# Swaps in an antibody Fv against the signal recognition particle

Target, signal recognition particle from Pseudomonadota (possibly a single domain): MKLRYFGCCVLTLVVTEARAAASYEVVSNVGSVLAAEEFCGLNYDQPAIAAYIEKNVPADDMTFASSLNMQVIGVKAFQKEMSASQKTAHCTQIARVAKSYGFTK

Starting Fv, with heavy (H:) and light (L:) chains each numbered sequentially: VH: QVQLVQSGPEVKKPGASVKVSCKASGYTFTSLIISWVRQAPGQGLEWLGWIAAGDGQTNYAQKFQGRVTMTTDTSTSTASMELRSLRSDDTAVYYCARDKLIQPERNEPLYVPTLDPWGQGTLVTVSS VL: DIQMTQSPVSLSASVGDRVTITCRASQSIEKALNWYQQKPGRAPKLLIYYASNLHTGGPSRFSGRGSETEFSLTISSLQPEDFATYYCQQNYKLPVTFGQGTKLEIK

Here is the predicted structure of the unmutated complex.
């Protein structure tokens, strides 16, 4: 569509484009990593977590907090069921992802 | 392994409340997350919210906020959903379902939610 | 809320046919989409999760594809027991929403 924007027309298309929400991978992985900090014996850098969220979650994402909380609760419940071997595999993966996100030194 | 068995059908008048129960077995109850989903006759599926049985945390769909209350009773391994101020368009089959995380084959993302298994459903009819 | 739109609304096909059902999201949901099968008088059952992962024990004739806004469920060789209504469901953000369903009838 060609807009006649002498003044303002272009902004309507830009504003109505695509979603303003964090990617699903971000919600799932951040929620999982946060839920597992104590369970896996990790110790995260809180400023690094905040910086990652500020960079990767749109400021106007009205749903991020609730989606993250759902993920955290789900992972904590899942952790209660793990065998020793499942815990080892899980915590190995959590540590790898936390490091790649810069949450651990 | 997890089995969800729901309470029987209900007939209610407009303005009343209904409470549907969902008894879980075959799993540690306090490790369950239960979603409630309804299906009006000839219609699709509508999510009402979830409850975590471990600590009682809830998240309600905004459409039902103020009208729905979800609770659990650990001693009976039962989740319940109460819907208040019933209207005729609340006539539906109400399902409980386990909100379960599964690891996708590629581990990206790490865990994703599903609804599995489902209870058998409870018909709630709201009529004058 | 994210609107999920399925097509076709209903479909008739013969045993052995290849059938494809589509689901469109009103915004990108990446791959956060599940498929459920519901037979008359029964609860839905999980069939596909995260767009393309067949649930454990599901028949291999079912496959899912897609990402972002366009998804499909394919049955490679339709069987009589596949007569059901199929729902897509997004888990990208709350509230969880479902497509309106596709009713599959066997000729």
């Amino acid at each position: 569509m060609k807009l006649r924007y002498f003044g303002c027309c272009v902004l309507t298309l830009v504003v109505t484009e695509a979603r303003a929400a964090a990617s699903y991978e971000v919600v799932s992985n951040v929620g999982s990593v946060l839920a597992a900090e104590e369970f896996c014996g990790l110790n995260y850098d809180q400023p690094a977590i905040a910086a990652y969220i500020e960079k990767n979650v749109p400021a106007d994402d009205m749903t991020f907090a609730s989606s993250l909380n759902m993920q955290v609760i789900g992972v904590k419940a899942f952790q209660k069921e793990m065998s020793a071997s499942q815990k080892t595999a899980h915590c190995t993966q959590i540590a790898r992802v936390a490091k790649s996100y810069g949450f651990t030194k | 392994q997890v089995q969800l068995v729901q309470s029987g059908p209900e007939v209610k008048k407009p303005g009343a409340s209904v409470k549907v129960s969902c008894k879980a077995s075959g799993y540690t109850f306090t490790s369950l997350i239960i979603s409630w989903v309804r299906q009006a006759p000839g219609q699709g599926l509508e999510w009402l919210g979830w409850i975590a049985a471990g600590d009682g945390q809830t998240n309600y769909a905004q459409k039902f906020q103020g009208r729905v209350t979800m609770t659990t009773d650990t001693s009976t391994s039962t989740a319940s959903m109460e819907l208040r101020s019933l209207r005729s368009d609340d006539t539906a089959v109400y399902y409980c379902a386990r909100d379960k995380l599964i690891q996708p084959e590629r581990n990206e993302p790490l865990y994703v939610p599903t609804l599995d298994p489902w209870g058998q459903g409870t018909l709630v009819t709201v009529s004058s | 809320d994210i609107q999920m739109t399925q097509s076709p609304v209903s479909l008739s096909a013969s045993v052995g046919d290849r059938v494809t059902i589509t689901c469109r999201a009103s915004q990108s949901i990446e791959k956060a989409l599940n498929w459920y099968q519901q037979k008359p008088g029964r609860a839905p059952k999980l069939l596909i999760y995260y767009a393309s992962n067949l649930h454990t024990g599901g028949p291999s004739r079912f496959s899912g594809r897609g990402s972002e806004t366009e998804f499909s469920l394919t049955i490679s060789s339709l069987q009589p027991e596949d007569f059901a209504t199929y729902y897509c469901q997004q888990n990208y953000k709350l509230p969880v929403t479902f497509g309106q369903g596709t009713k599959l009838e066997i000729k």

Every structure and binding outcome here came from computation, not experiment.

## Step 1: L:E30D

With L:E30D present, the binder's predicted hold on the target stayed about the same. In CDR-L1, L:Glu30 had packed against Ser23 and Tyr24 (unprefixed residues are the target's) and hydrogen-bonded to the Tyr24 backbone. The shorter Asp kept only the hydrogen bond, so the packing seemed dispensable here. The starting design remained the parent, the best so far.

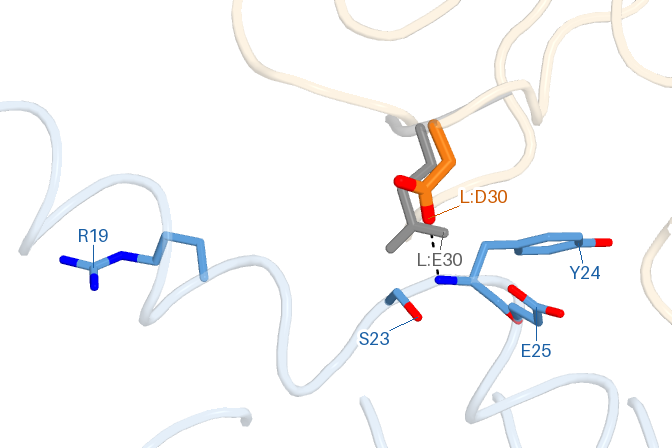
L:E30D near Ser23, Tyr24 and Glu25, with the old side chain gray, the new one orange and target residues blue. Dashes in these pictures mark polar contacts in a single prediction; some don't hold up in repeat predictions, and the text doesn't count them.

## Step 2: L:N91G

The L:N91G variant was predicted to lose affinity and was dropped. L:Asn91 in CDR-L3 had only grazed Tyr24, yet with Gly the binder could not be placed reliably on the target. A side chain here may have supported the binder's own loops.

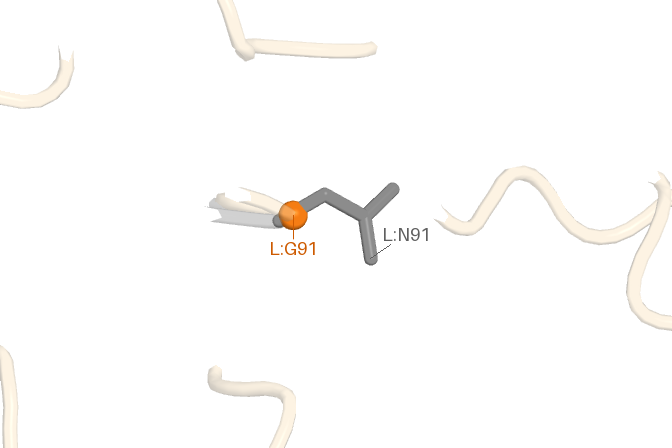
L:N91G laid onto the parent's pose, with no target residue close enough to draw.

## Step 3: H:Y111H

For H:Y111H, the predicted outcome was little change in affinity. H:Tyr111 in CDR-H3 had packed against Phe78 and His90, hydrogen-bonded to His90, and made backbone hydrogen bonds to Ser28 and Gln71. His instead lay against Val75 and Phe78, bonding to Ser32 and, through its backbone, to Tyr24 and Ser28. The trade appeared even, and Tyr stayed.

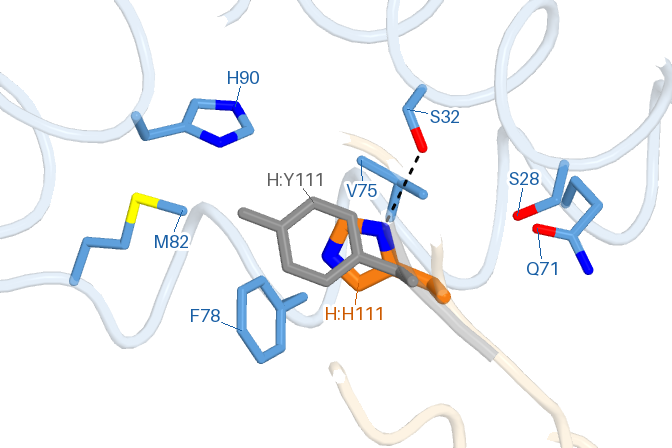
H:Y111H among Ser28, Ser32, Val75, Phe78 and His90.

## Step 4: L:E30S

Incorporating L:E30S left predicted affinity about level. Ser gave up Glu's packing and hydrogen bond and merely brushed Tyr24, suggesting that this parent depended little on either. Glu was retained.

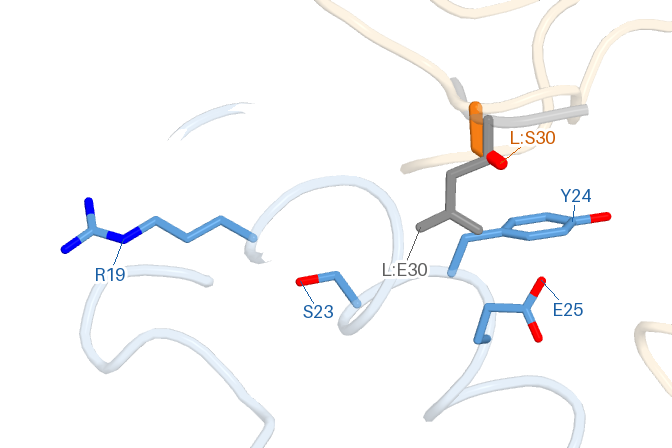
L:E30S beside Ser23, Tyr24 and Glu25.

## Step 5: L:Y92R

With L:Y92R in place, the modelled grip was essentially unchanged. L:Tyr92 in CDR-L3 had hydrogen-bonded to Arg19 and packed against Tyr24. Arg bonded to the Ala22 backbone instead and lay along Ser23 and Tyr24, its long stem plausibly standing in for the ring. The swap was not kept.

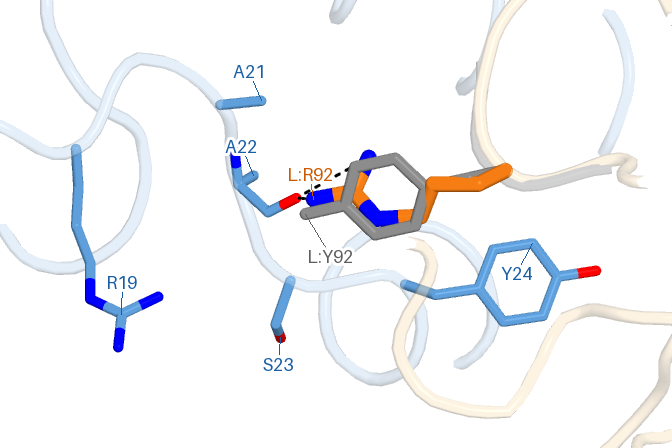
L:Y92R near Arg19, Ala22, Ser23 and Tyr24.

## Step 6: H:Y27R

The H:Y27R variant lost predicted affinity and was set aside. In CDR-H1, Arg preserved Tyr's packing against Glu81 and added a salt bridge, while CDR-H3 contacts shifted around Tyr24 and Asn29. The contacts did not explain the loss, though H:Arg98 already paired with Glu81 in the parent, so more positive charge may have offered little.

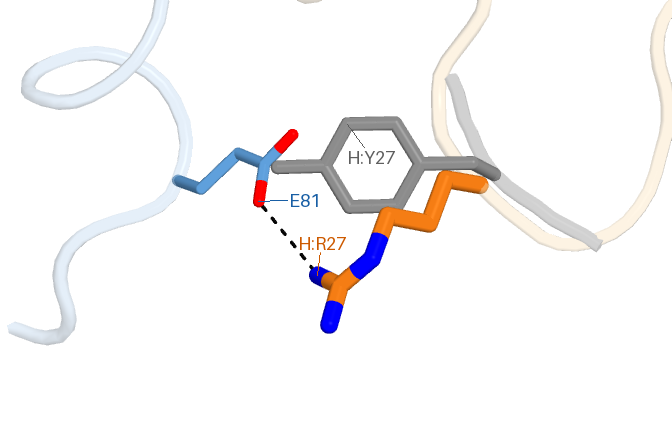
H:Y27R next to Glu81.

## Step 7: L:E30R

For L:E30R, the prediction was roughly unchanged affinity. Arg exchanged Glu's contacts with Ser23 and Tyr24 for packing against Ala21 and a salt bridge to Glu25. Even charge reversal was tolerated, perhaps because water competes well for charges along a loop edge. The parent stood.

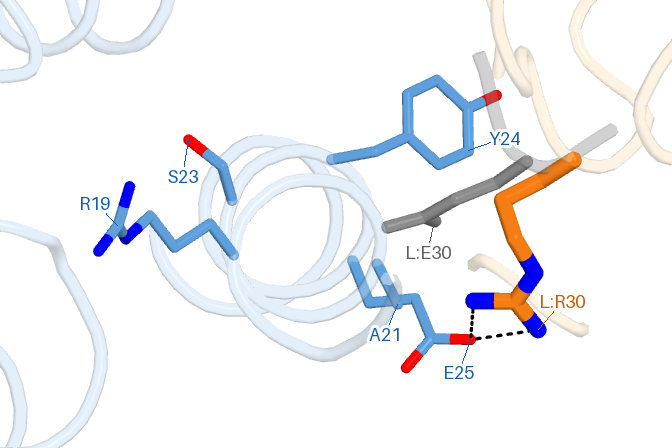
L:E30R near Ala21, Ser23, Tyr24 and Glu25.

## Step 8: L:Y92V

Incorporating L:Y92V did not appreciably alter computed affinity. Val lost the hydrogen bond to Arg19 but still packed against Tyr24, as Tyr and Arg had. That shared contact seemed sufficient to match the parent, which was retained.

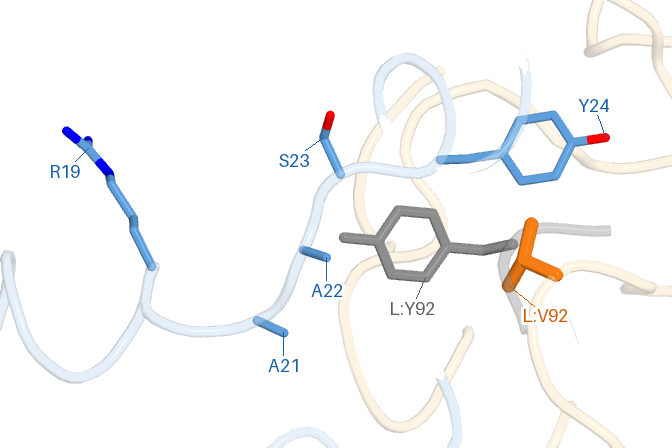
L:Y92V near Arg19, Ser23 and Tyr24.

## Step 9: L:N91V

With L:N91V present, the predicted hold tightened, and this design became the parent. Like Asn, Val scarcely reached Tyr24, and the changes lay elsewhere. H:Glu108 gained a hydrogen bond to Gln93, the H:Pro109 backbone bonded to Ser32, and H:Leu110 replaced H:Pro109 against Tyr24. H:Trp50 and H:Gln57 lost their packing against Ile73. Given the loss with Gly, a compact, branched side chain may have helped by bracing the neighboring CDR-H3.

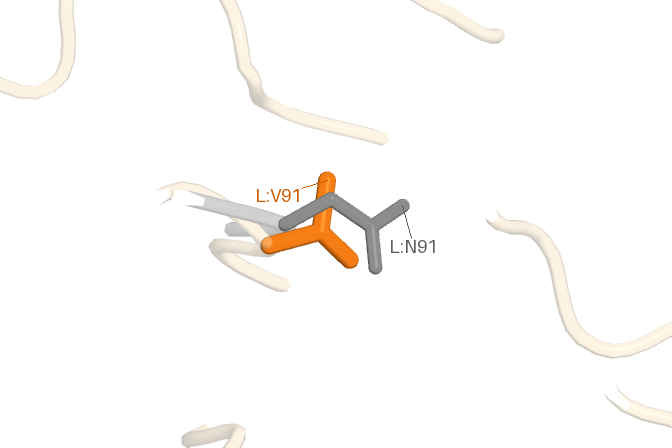
L:N91V, with no target residue near enough to be shown.

## Step 10: H:Y111F

The H:Y111F variant was predicted to gain affinity and was carried forward. In the current parent, H:Tyr111 packed against Ser32, Val75 and Phe78, made backbone hydrogen bonds to Tyr24 and Ser28, and no longer bonded to His90. Phe kept the same contacts. Shedding an unpartnered hydroxyl probably suited this largely nonpolar patch, where the polar His had earlier brought no gain.

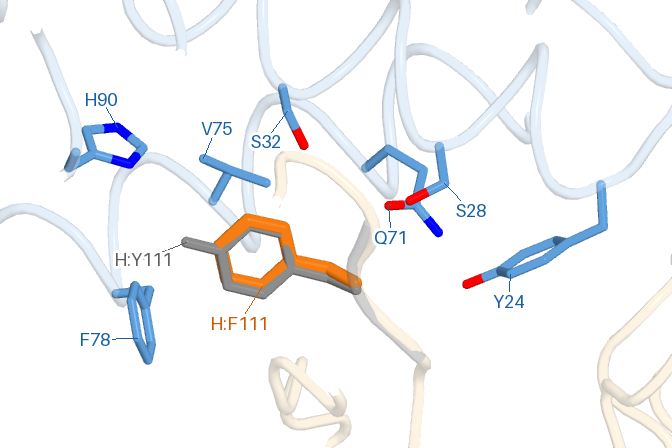
H:Y111F among Tyr24, Ser28, Ser32, Val75 and Phe78.

## Step 11: L:E30Y

For L:E30Y, the predicted outcome was a loss of affinity. L:Glu30 now hydrogen-bonded to Ser23 as well as the Tyr24 backbone and packed against both residues, though it sat near the like-charged Glu25. Tyr removed that repulsion but only rested against Glu25. Glu's contacts apparently mattered more than in the starting design, and it stayed.

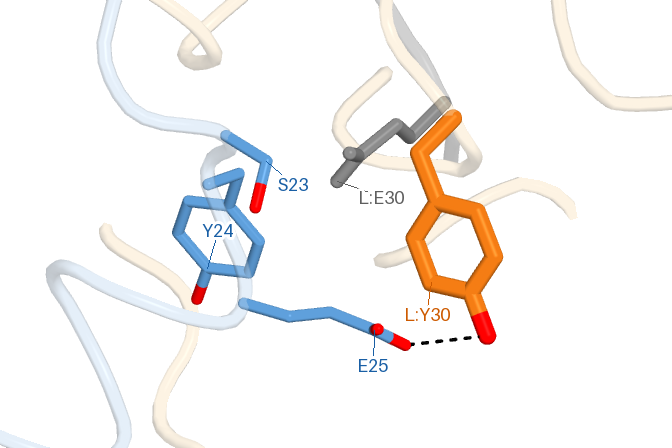
L:E30Y beside Ser23, Tyr24 and Glu25.

## Step 12: H:L101I

Incorporating H:L101I left modelled affinity much as it was. At this CDR-H3 position, Ile packed against Gln71, Gly74 and Val75 just as Leu had. The shallow helical surface around Gly74 seemed to accept either aliphatic shape, and the parent kept Leu.

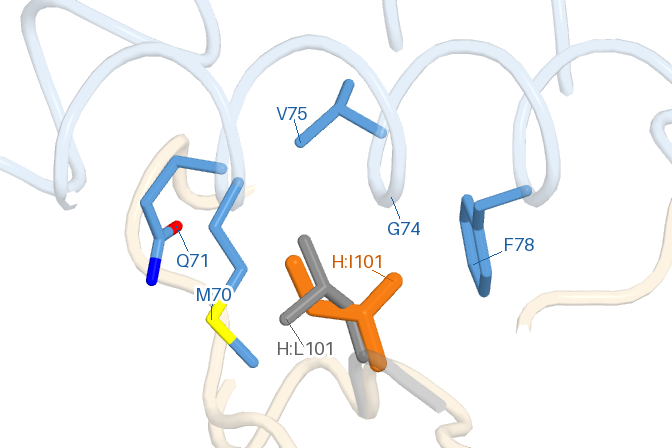
H:L101I against Gln71, Gly74 and Val75.

## Step 13: H:P109R

With H:P109R present, the predicted hold loosened, and the swap was discarded. H:Pro109 in CDR-H3 had packed against Asn29 and Val97, its backbone bonded to Ser32. Arg kept these contacts and added others with Ser28 and Ser32, but H:Tyr27 lost Glu81 and H:Leu110 lost Glu25. Proline's rigidity may have been worth more than extra local contact.

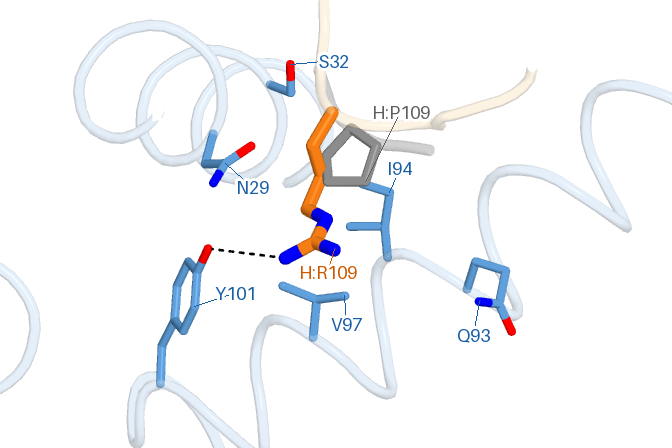
H:P109R near Asn29, Ser32, Gln93 and Val97.

## Step 14: H:P109D

The H:P109D variant suffered a large predicted loss of affinity and was not kept. Asp gave up Pro's packing and backbone bond, only skimming Ser28, Asn29, Ser32 and Gln93. The H:Leu110 backbone lost its bond to Asn29, and H:Tyr27 again left Glu81. Like Arg, Asp probably loosened the loop, but it also lacked a nonpolar stem to cover Val97.

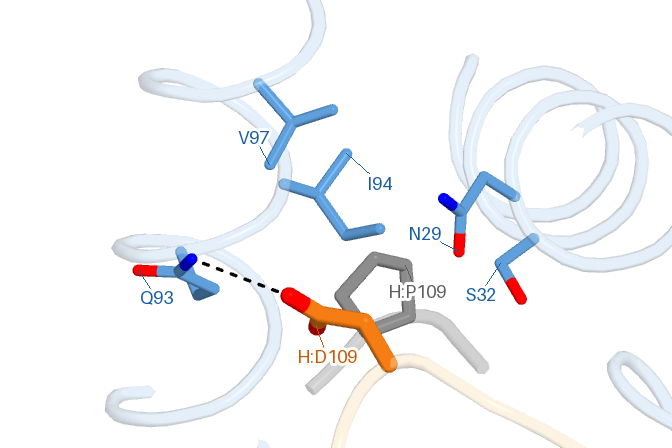
H:P109D near Asn29, Ser32, Gln93 and Val97.

## Step 15: L:Y92F

For L:Y92F, the prediction was a gain of affinity, making this the new parent. Tyr had packed against Ser23 and Tyr24, whereas Phe packed against Tyr24 alone. H:Trp50 regained Ile73, and the repulsion between L:Glu30 and Glu25 disappeared, but both changes had also accompanied the neutral H:L101I. The contacts thus left the gain unexplained. A fully nonpolar ring may have suited Tyr24 better than Tyr, Arg or the smaller Val.

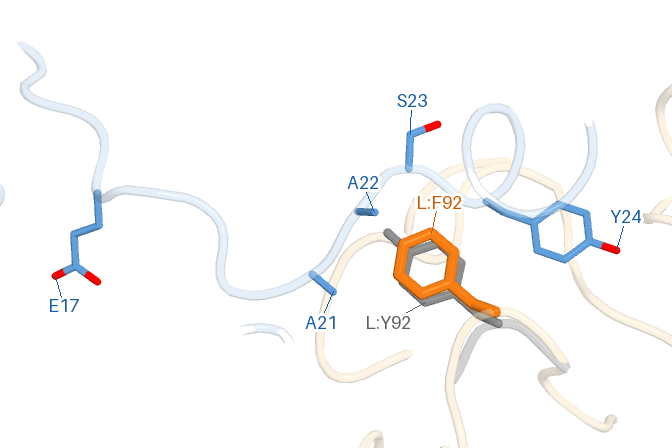
L:Y92F near Ala22, Ser23 and Tyr24.

## Step 16: L:E30D

Incorporating L:E30D into this parent reduced predicted affinity, so Glu stayed. It had packed against Ser23 and Tyr24 and hydrogen-bonded to Ser23 and the backbone of Tyr24 and Glu25. Asp, presumably too short, made no lasting contact. The same swap had been neutral in step 1, when Glu was less engaged and Asp could still bond to Tyr24.

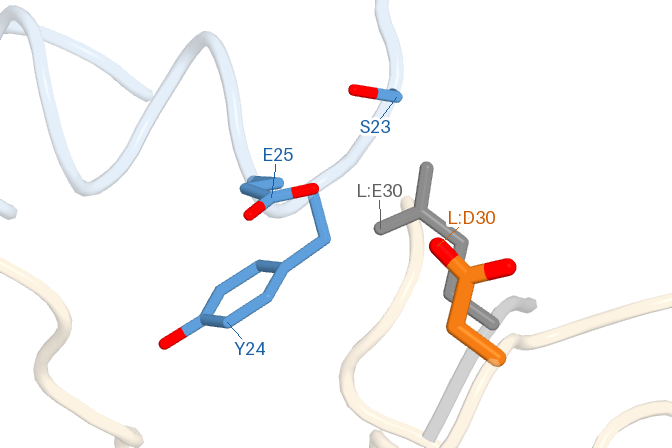
L:E30D beside Ser23, Tyr24 and Glu25.

## Step 17: H:L110V

With H:L110V present, the predicted hold loosened sharply, and the parent was retained. H:Leu110 in CDR-H3 had packed against Tyr24 and Glu25, its backbone hydrogen-bonded to Asn29. Val made only glancing contact with this helix, and H:Ala52 lost Ile73. The shorter side chain, branched close to the backbone, probably could neither reach the surface nor preserve the loop's shape.

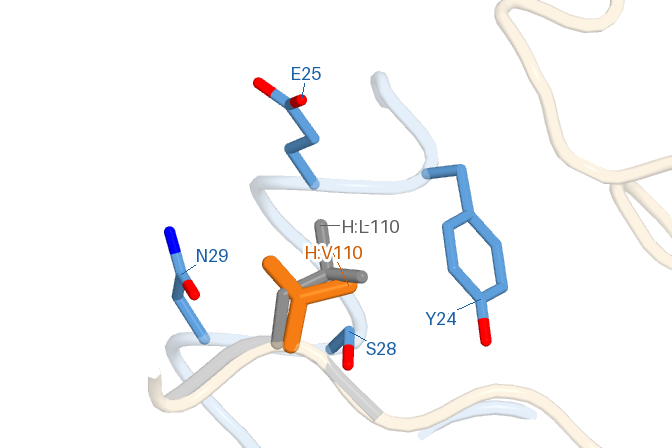
H:L110V near Tyr24, Glu25, Ser28 and Asn29.

## The best design

The step 15 design was the best overall. It carried L:N91V, H:Y111F and L:Y92F, had a confidently modelled interface, and was predicted to bind far better than the start.

Final sequence: VH: QVQLVQSGPEVKKPGASVKVSCKASGYTFTSLIISWVRQAPGQGLEWLGWIAAGDGQTNYAQKFQGRVTMTTDTSTSTASMELRSLRSDDTAVYYCARDKLIQPERNEPLFVPTLDPWGQGTLVTVSS VL: DIQMTQSPVSLSASVGDRVTITCRASQSIEKALNWYQQKPGRAPKLLIYYASNLHTGGPSRFSGRGSETEFSLTISSLQPEDFATYYCQQVFKLPVTFGQGTKLEIK

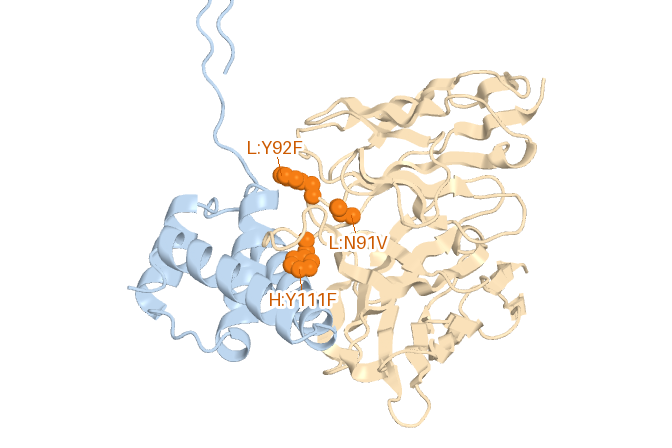
The whole final complex, with the target pale blue, the binder pale orange and side chains that differ from the start as orange spheres.

## What the target wanted

The predictions favored a nonpolar CDR-H3 segment laid across the target's helices: rigid Pro at H:109 against Asn29 and Val97, Leu at H:110 against Tyr24 and Glu25, and Phe at H:111 against Val75 and Phe78. The backbone of this segment supplied hydrogen bonds to Tyr24, Ser28, Asn29 and Ser32. Either Leu or Ile served at H:101 over Gly74, and Tyr was preferred to Arg at H:27 beside Glu81.

In the light chain, they favored Phe at L:92 against Tyr24 and Val at L:91, probably as internal support. Once the interface had shifted, L:30 needed Glu's reach to hydrogen-bond along Ser23 to Glu25.

The swaps to avoid were Arg and especially Asp at H:109, Val at H:110, Gly at L:91, and Asp or Tyr at L:30 in the improved designs. New salt bridges to Glu25 or Glu81 brought no predicted gain, whereas every improvement replaced a polar side chain with a nonpolar one of similar size.